Antibody Fv designs against a nuclear transport factor 2 family protein

The target was a nuclear transport factor 2 family protein from Piscinibacter: MKTTETDVLCHSPEAAVRSLQAAYRRGDLEAAVRCQDFRSEAILRMRRQAISFDAEAIERKARSLELSFRQATVERWPDFEGVTSTITSVEQIFDEFYMAIETGTVGACTYVRTLHLSWIGNRWSVLGAMHRPCTHG

The starting Fv, numbered sequentially along each chain, was: VH: QVQLVQSGAEVKKPGSSVKVSCEASGVTISDNAFSWVRQAPGQGLEWMGGIDLLFEEINYAQKFQGRVTITADGLTSTVYMELSRLRSEDTAVYFCARPNERIADFVDPLDIWGQGTMVTVSA VL: DIQMTQSPSSLSASVGDRVTITCRASQSIFRFLNWYQQKPGKAPSLLIFSASKLQSGVPSRFSGSGSGTDFTLTISSLQPEDFATYYCQQSFILPGTFGQGTKVEIK

Predicted starting complex, target first:
């Protein structure tokens, strides 16, 4: 049970994305949190915002990102019913950071969007929240 | 879909200040980022600064540091940009813009733009 | 700051022509490059993000390529509605600087 599908089965970008979607479908917040890498997300955000940082600043931001993710998810639980998608490309940006293109469908709507991922500690993780696609047109 | 509606055109004298509003309709703004971009007549786009409301972070382009102030009011879903000590070269259209993604910051692509606010600075 | 240099500053072309606009960054921005179209009197609109990904609703005649420091926007067959000014913007690191723009005029 604690050897989660996320930790063991996230050997690919697609597996990481599928694990997060599955956690959303079954209403499992802790599984959704385990699909994330808030520390890498904090580093990426701080680097791109030209914010000087040390280990303490990274940990503070990572904690804030986790709290925000938990609160947003509980307030508006993402509905992934009927969503089918694939990862059509993955490119390294730098270091542990990757950009992935997700292509998929929800009902009659098709979509293409960018996801950020990390590869660290022999697992793929999603950086940032995933929302239901096709909700804004 | 988020829509950004800006306050109306302004005519100002040199040395004064202007405060432009940008109201986000249809959503709360607390988990979003907004940028201000200006365009002088016949000129290109210039990023002025932005606010990340999730992390309560504000960044200004160095050119505007000390003259620009960006604030937000979550109750009215409105972001503001105030530019002080106006000069004639500050005559421009001022745009607010934001990324389309849920937990986004102002370095992400600016997908949603306000209609722009003309500010004219003349003696 | 990362400087973004567009070329050319302006061009005139006929309907049906292939148009190419280039953008160069002063340092690597990887694929964090966006293209915007702006028609007179209007706000800019996003055409391409992540160097090559077409924004929803943008005609397929628009395409983008490049990574690192050199990037290209291509309009494969220019249409009358493509008269506009085009801007690149790096979105790798603050401030998210724009190129100076390229005005495309229809002959």
């Amino acid at each position: 049970m604690k050897t989660t599908e996320t930790d063991v089965l996230c050997h690919s970008p697609e597996a990481a994305v599928r694990s997060l979607q599955a956690a959303y479908r079954r209403g499992d917040l802790e599984a959704a949190v385990r699909c994330q890498d808030f520390r890498s997300e904090a580093i990426l955000r701080m680097r791109r915002q030209a914010i000087s940082f040390d280990a303490e600043a990274i940990e503070r931001k990572a904690r804030s990102l986790e709290l925000s993710f938990r609160q947003a998810t509980v307030e508006r639980w993402p509905d992934f019913e009927g969503v089918t998608s694939t990862i059509t490309s993955v490119e390294q940006i730098f270091d542990e950071f990757y950009m992935a293109i997700e292509t998929g469908t929800v009902g009659a709507c098709t979509y293409v969007r960018t996801l950020h991922l990390s590869w660290i500690g022999n697992r793929w993780s999603v950086l940032g929240a995933m929302h239901r696609p096709c909700t804004h047109g | 879909q988020v829509q950004l509606v800006q306050s109306g055109a302004e005519v100002k004298k040199p040395g004064s200040s202007v405060k432009v509003s940008c109201e986000a309709s249809g959503v709360t703004i607390s988990d979003n980022a907004f940028s201000w971009v200006r365009q002088a007549p016949g000129q290109g786009l210039e990023w002025m600064g932005g606010i990340d409301l999730l992390f309560e972070e504000i960044n200004y382009a160095q050119k505007f540091q000390g003259r620009v102030t960006i604030t937000a009011d979550g109750l009215t879903s409105t972001v503001y940009m105030e530019l002080s000590r106006l000069r004639s070269e500050d005559t421009a259209v001022y745009f607010c813009a934001r990324p389309n993604e849920r937990i986004a910051d102002f370095v992400d692509p600016l997908d949603i733009w306000g209609q722009g606010t003309m500010v004219t600075v003349s003696a | 700051d990362i400087q973004m240099t567009q070329s050319p500053s302006s061009l005139s072309a006929s309907v049906g022509d292939r148009v190419t606009i280039t953008c160069r960054a002063s340092q690597s921005i990887f694929r964090f490059l966006n293209w915007y179209q702006q028609k007179p009197g209007k706000a800019p609109s996003l055409l391409i993000f992540s160097a090559s990904k077409l924004q929803s609703g943008v005609p397929s005649r628009f395409s983008g390529s490049g990574s690192g420091t050199d990037f290209t926007l291509t309009i494969s067959s220019l249409q009358p509605e493509d008269f506009a000014t085009y801007y690149c913007q790096q979105s790798f690191i603050l401030p998210g600087t724009f190129g100076q723009g390229t005005k495309v005029e229809i002959k």

Every complex described here was a computed model, and the binding outcomes were predicted from those models rather than measured.

The first design changed heavy-chain Asp108 to Tyr in CDR-H3 and left predicted binding about the same. The aspartate had formed a salt bridge with the target's Arg48, whereas the tyrosine found no lasting partner, and the pose shifted. The bridge seemed dispensable, perhaps because light-chain Phe92 now rested against that arginine. The starting Fv remained the parent.

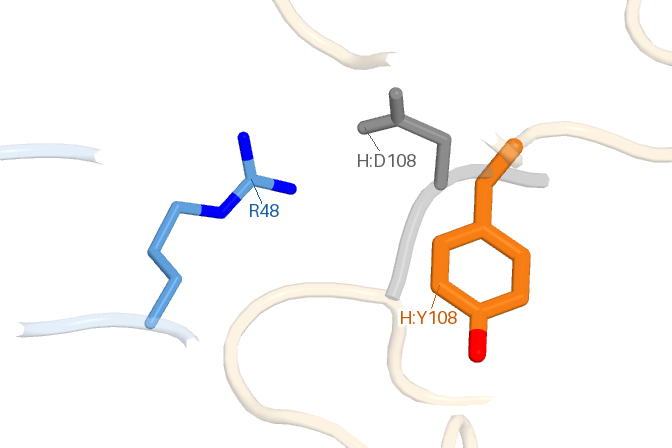
Heavy-chain Asp108 to Tyr beside the target's Arg48, with the old side chain gray, the new one orange and the target residue blue. Only one of the repeated predictions is pictured each time, with dashes for its possible hydrogen bonds; the text follows the consensus of the predictions, so the two can differ.

Heavy-chain Ile103 to Leu in CDR-H3, together with light-chain Ile93 to Leu in CDR-L3, gave a poorer predicted binder. Heavy-chain Ile103 had touched the target's Ala129 and made a backbone hydrogen bond to its Arg45, while the leucine only grazed target Thr114 and His116. The light-chain leucine kept contact with target Arg48 but lost Ala50. These isomers are similarly hydrophobic, so shape probably mattered, though neither mutation could be blamed alone.

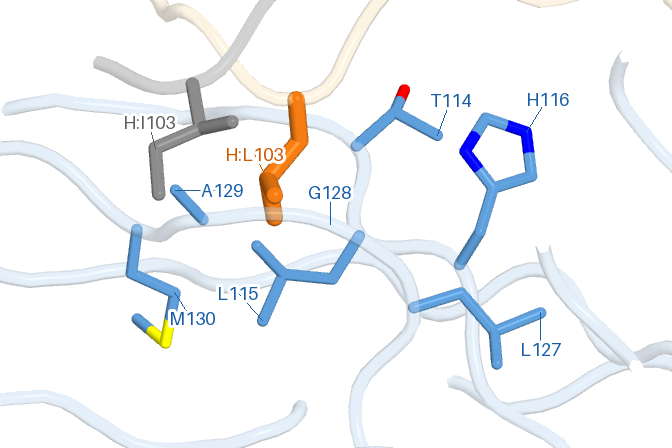
Heavy-chain Ile103 to Leu near target Thr114, His116 and Ala129, with the old binder laid onto the new pose.

Light-chain Phe30 to Leu, in CDR-L1, was predicted to impair binding. The ring had covered the target's Ile93 and Phe94, two hydrophobic strand residues, and leucine reached only Phe94. Light-chain Phe32 and Ser91 also lost their hold on target Arg48, suggesting that the larger ring helped seat the neighboring side chains and loop.

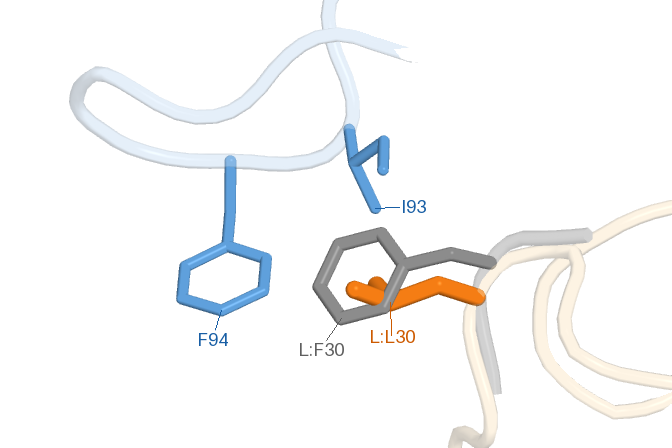
Light-chain Phe30 to Leu with the target's Ile93 and Phe94.

Combining light-chain Phe30 to Leu with light-chain Ile93 to Val produced a large predicted loss. The complex could not be modeled reliably, so there were no new contacts to interpret. In the parent, these side chains had met the target's Ile93 and Phe94, and its Arg48 and Ala50, respectively. Trimming both at once may have left the light chain with too little support.

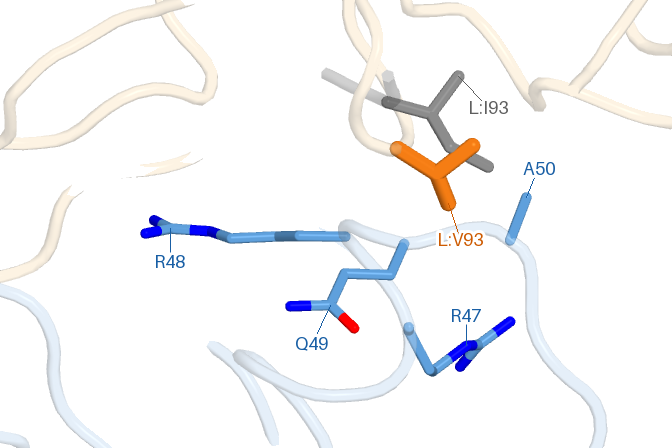
Light-chain Ile93 to Val with target Arg47, Arg48, Gln49 and Ala50.

With light-chain Arg31 to Phe in CDR-L1, predicted binding was essentially unchanged, and the parent stayed. The salt bridge to the target's Glu91 disappeared, but the ring still lay against that glutamate and also reached target Met99. The added nonpolar contact plausibly made up for the lost charge pair.

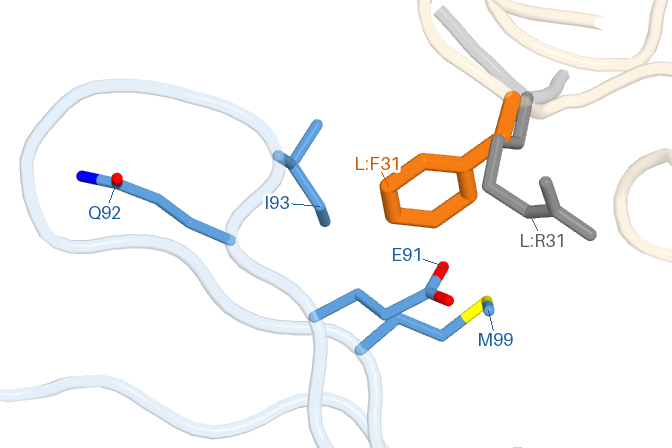
Light-chain Arg31 to Phe near the target's Glu91 and Met99.

Light-chain Ser91 to Trp in CDR-L3 brought neither a predicted gain nor a loss. Both residues hydrogen-bonded to the target's Arg48 through their backbone, which may explain why a much larger side chain was tolerated. The pose moved, and the heavy chain traded a salt bridge from Asp108 to target Arg48 for one from Glu57 to target Arg45. The mutation was not kept.

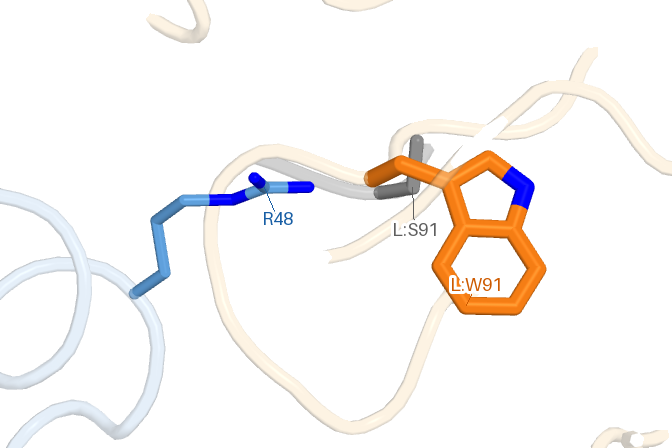
Light-chain Ser91 to Trp beside the target's Arg48.

Changing light-chain Phe92 to Asp, also in CDR-L3, yielded a predicted binder on a par with the parent, which was retained. Aromatic contact with the target's Phe94 gave way to a salt bridge with its Arg47. In the shifted pose, heavy-chain Glu57 also paired with target Arg45, so new polar interactions may have offset the missing ring.

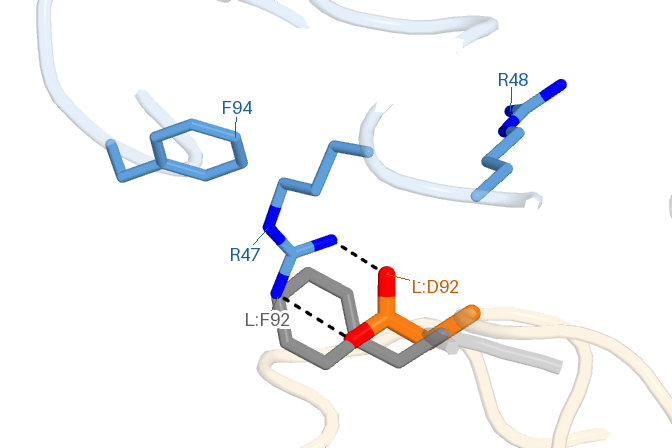
Light-chain Phe92 to Asp among target Arg47, Arg48 and Phe94.

Light-chain Phe92 to Ser was a predicted loss. Serine likewise gave up the target's Phe94, but merely brushed its Arg47 and Arg48. The pose shifted with some of the same heavy-chain gains seen for aspartate, so those gains apparently did not suffice. The comparison suggested that this position needed a substantial interaction of its own, either ring contact or a charge pair.

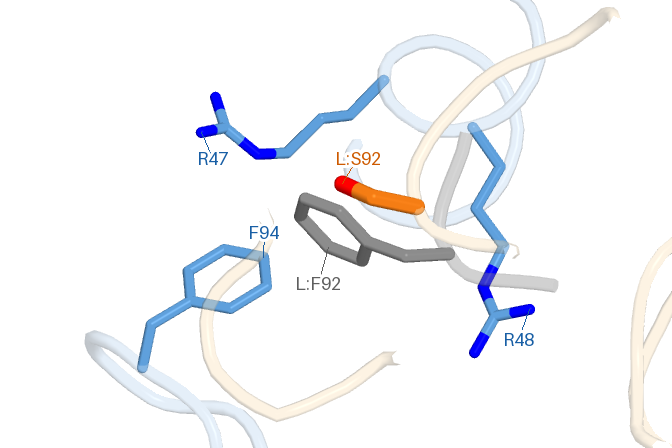
Light-chain Phe92 to Ser among target Arg47, Arg48 and Phe94.

Heavy-chain Val107 to Thr in CDR-H3 made a poorer predicted binder. Valine had pressed against the target's Arg48, while threonine hardly reached it, and light-chain Phe32 and Ser91 lost their contacts with that arginine too. Threonine is similar in shape but carries a hydroxyl in place of a methyl, which probably suited the arginine's hydrocarbon stem less well.

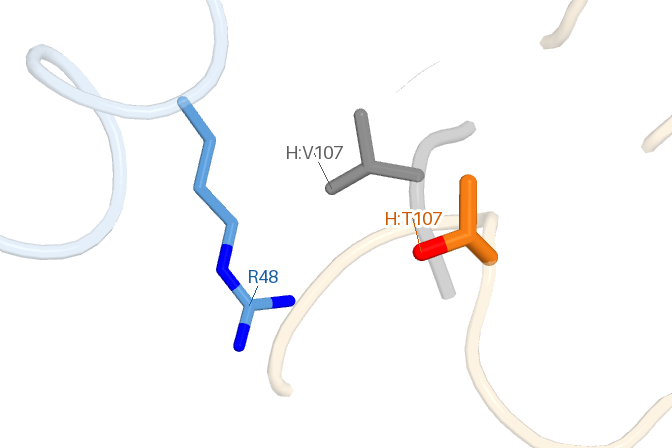
Heavy-chain Val107 to Thr next to the target's Arg48.

The next design paired light-chain Phe32 to Tyr in CDR-L1 with light-chain Lys53 to Ile in CDR-L2, for a large predicted gain. Tyrosine preserved the ring's contacts with target Arg48, Ile93 and Met99, and added both contact and a hydrogen bond with His116. Isoleucine kept the target's Ile101 and extended to its Val112, replacing a charged side chain with a nonpolar one over hydrophobic strand residues. Both changes made chemical sense, but their contributions were not separated. This design became the parent.

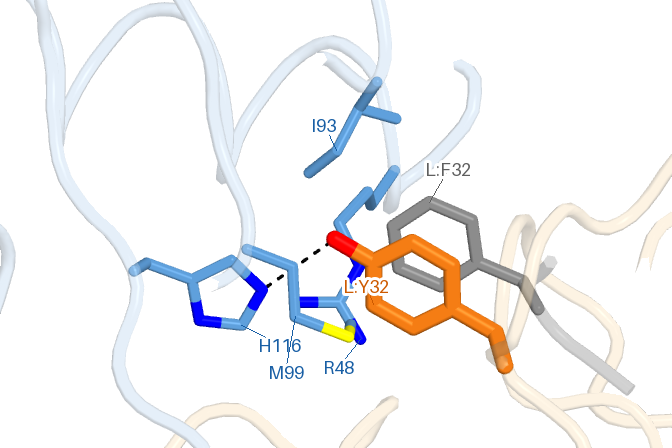
Light-chain Phe32 to Tyr with target Arg48, Ile93, Met99 and His116.

On that parent, light-chain Gly96 to Leu in CDR-L3 was predicted to improve binding. Neither residue made a persistent contact with the target, so direct interactions did not explain the result. The pose shifted, bringing heavy-chain Asp31, Leu54 and Phe55 against target Arg76, Ala72 and Arg45, respectively. Heavy-chain Arg102 no longer sat near the similarly charged target Arg76, although heavy-chain Asp105 lost a salt bridge to target Arg45. Leucine may have acted indirectly by restricting the loop or adjusting how the two chains met. It was carried forward.

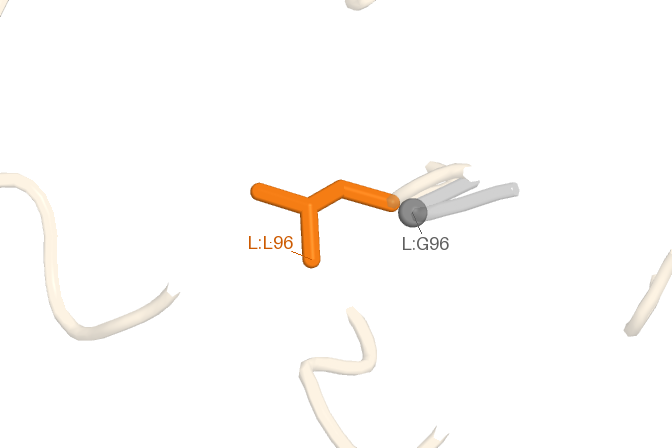
Light-chain Gly96 to Leu, with no target residue close enough to be drawn.

Heavy-chain Ser30 to Tyr in CDR-H1 and heavy-chain Glu101 to Tyr in CDR-H3 together made little difference to predicted binding. The original residues had only skimmed the target. Tyr30 now leaned on the target's Arg76 and Tyr101 on its Pro133 and Cys134, while light-chain Leu94 lost target Gln49. Extra contact with these target loops brought no evident net benefit, and neither mutation was kept.

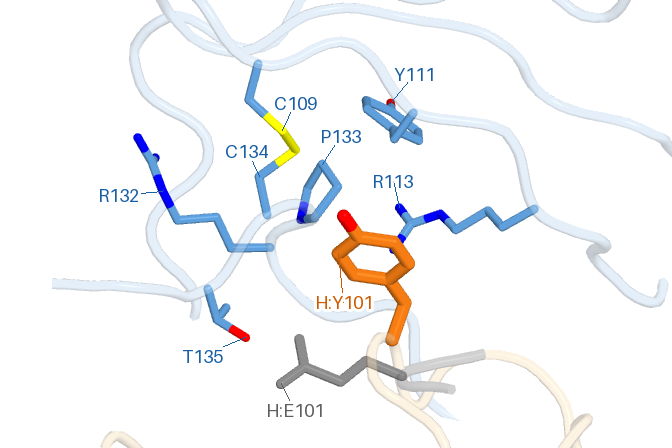
Heavy-chain Glu101 to Tyr near target Arg113, Arg132, Pro133 and Cys134.

Light-chain Ser50 to Tyr in CDR-L2 gave a better predicted binder. Serine had scarcely reached the target's Met99 and Thr114, whereas the ring lay against both, probably filling spare room over the strands. Heavy-chain Ile103 and Glu57 gained contacts with target Arg113 and Arg45, while light-chain Arg31 and Leu94 lost close contact with target Glu91 and Gln49. This design became the parent.

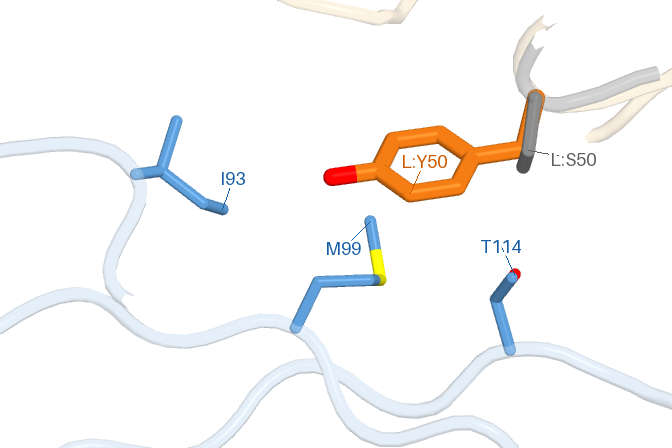
Light-chain Ser50 to Tyr with target Ile93, Met99 and Thr114.

Light-chain Ile93 to Val, on its own, left predicted binding about level and was not adopted. Both side chains made only glancing contact with the target's Arg48, so there was apparently little to lose. The same mutation had accompanied a large predicted loss alongside light-chain Phe30 to Leu, but in an earlier parent where the isoleucine was more engaged. Its effect likely depended on its surroundings.

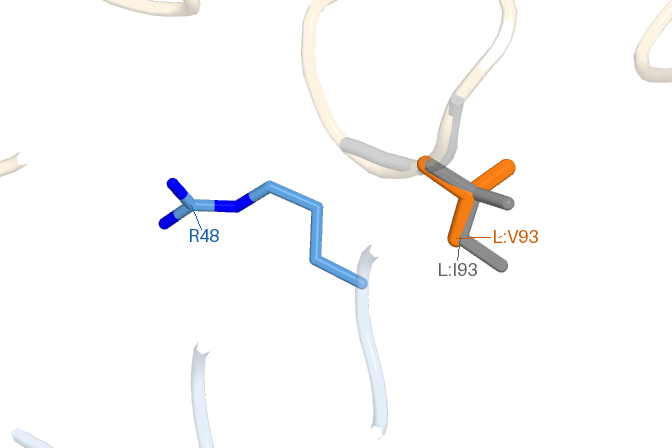
Light-chain Ile93 to Val beside the target's Arg48.

The best design overall carried four light-chain mutations: Phe32 to Tyr, Ser50 to Tyr, Lys53 to Ile and Gly96 to Leu. It was a far better predicted binder than the start, with a confidently modeled interface.

Its sequence was: VH: QVQLVQSGAEVKKPGSSVKVSCEASGVTISDNAFSWVRQAPGQGLEWMGGIDLLFEEINYAQKFQGRVTITADGLTSTVYMELSRLRSEDTAVYFCARPNERIADFVDPLDIWGQGTMVTVSA VL: DIQMTQSPSSLSASVGDRVTITCRASQSIFRYLNWYQQKPGKAPSLLIFYASILQSGVPSRFSGSGSGTDFTLTISSLQPEDFATYYCQQSFILPLTFGQGTKVEIK

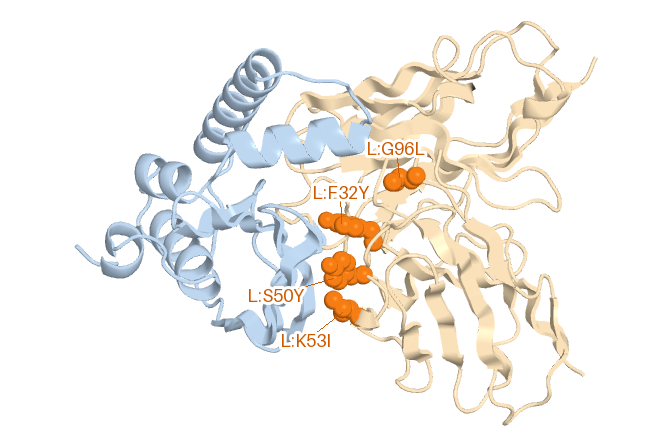
The whole final complex, with the target pale blue, the binder pale orange and the side chains that differ from the start as orange spheres.

Taken together, the predictions favored aromatic and nonpolar light-chain residues over the target's strands. Light-chain Phe30 covered target Ile93 and Phe94, light-chain Tyr50 covered target Met99 and Thr114, and light-chain Ile53 met target Ile101 and Val112. Light-chain Tyr32, tested only together with Ile53, combined ring contacts with a hydrogen bond to target His116. Light-chain position 92 accepted either a ring against target Phe94 or an acid facing target Arg47, and leucine was preferred to glycine at light-chain position 96 despite having no steady target partner.

Along the target's helices, the best model placed heavy-chain acids opposite basic residues, with Asp52 and Glu57 pairing with target Arg45, and Glu57 also with target Lys61. Heavy-chain Phe55 lay against target Leu65 and Phe69, although none of these three binder positions was varied. The target's Arg48 was held by nonpolar heavy-chain Val107 and by light-chain Leu94, which also hydrogen-bonded to it backbone to backbone.

The predictions disfavored shrinking light-chain Phe30 to leucine, especially with valine at light-chain position 93, and putting a small polar residue at light-chain position 92 without a charge pair. They also disfavored threonine at heavy-chain position 107 and the paired leucines at heavy-chain 103 and light-chain 93. Added bulk alone was often neutral, and the direct contacts that accompanied predicted gains extended coverage of the target's strands while keeping the existing aromatic rings in place.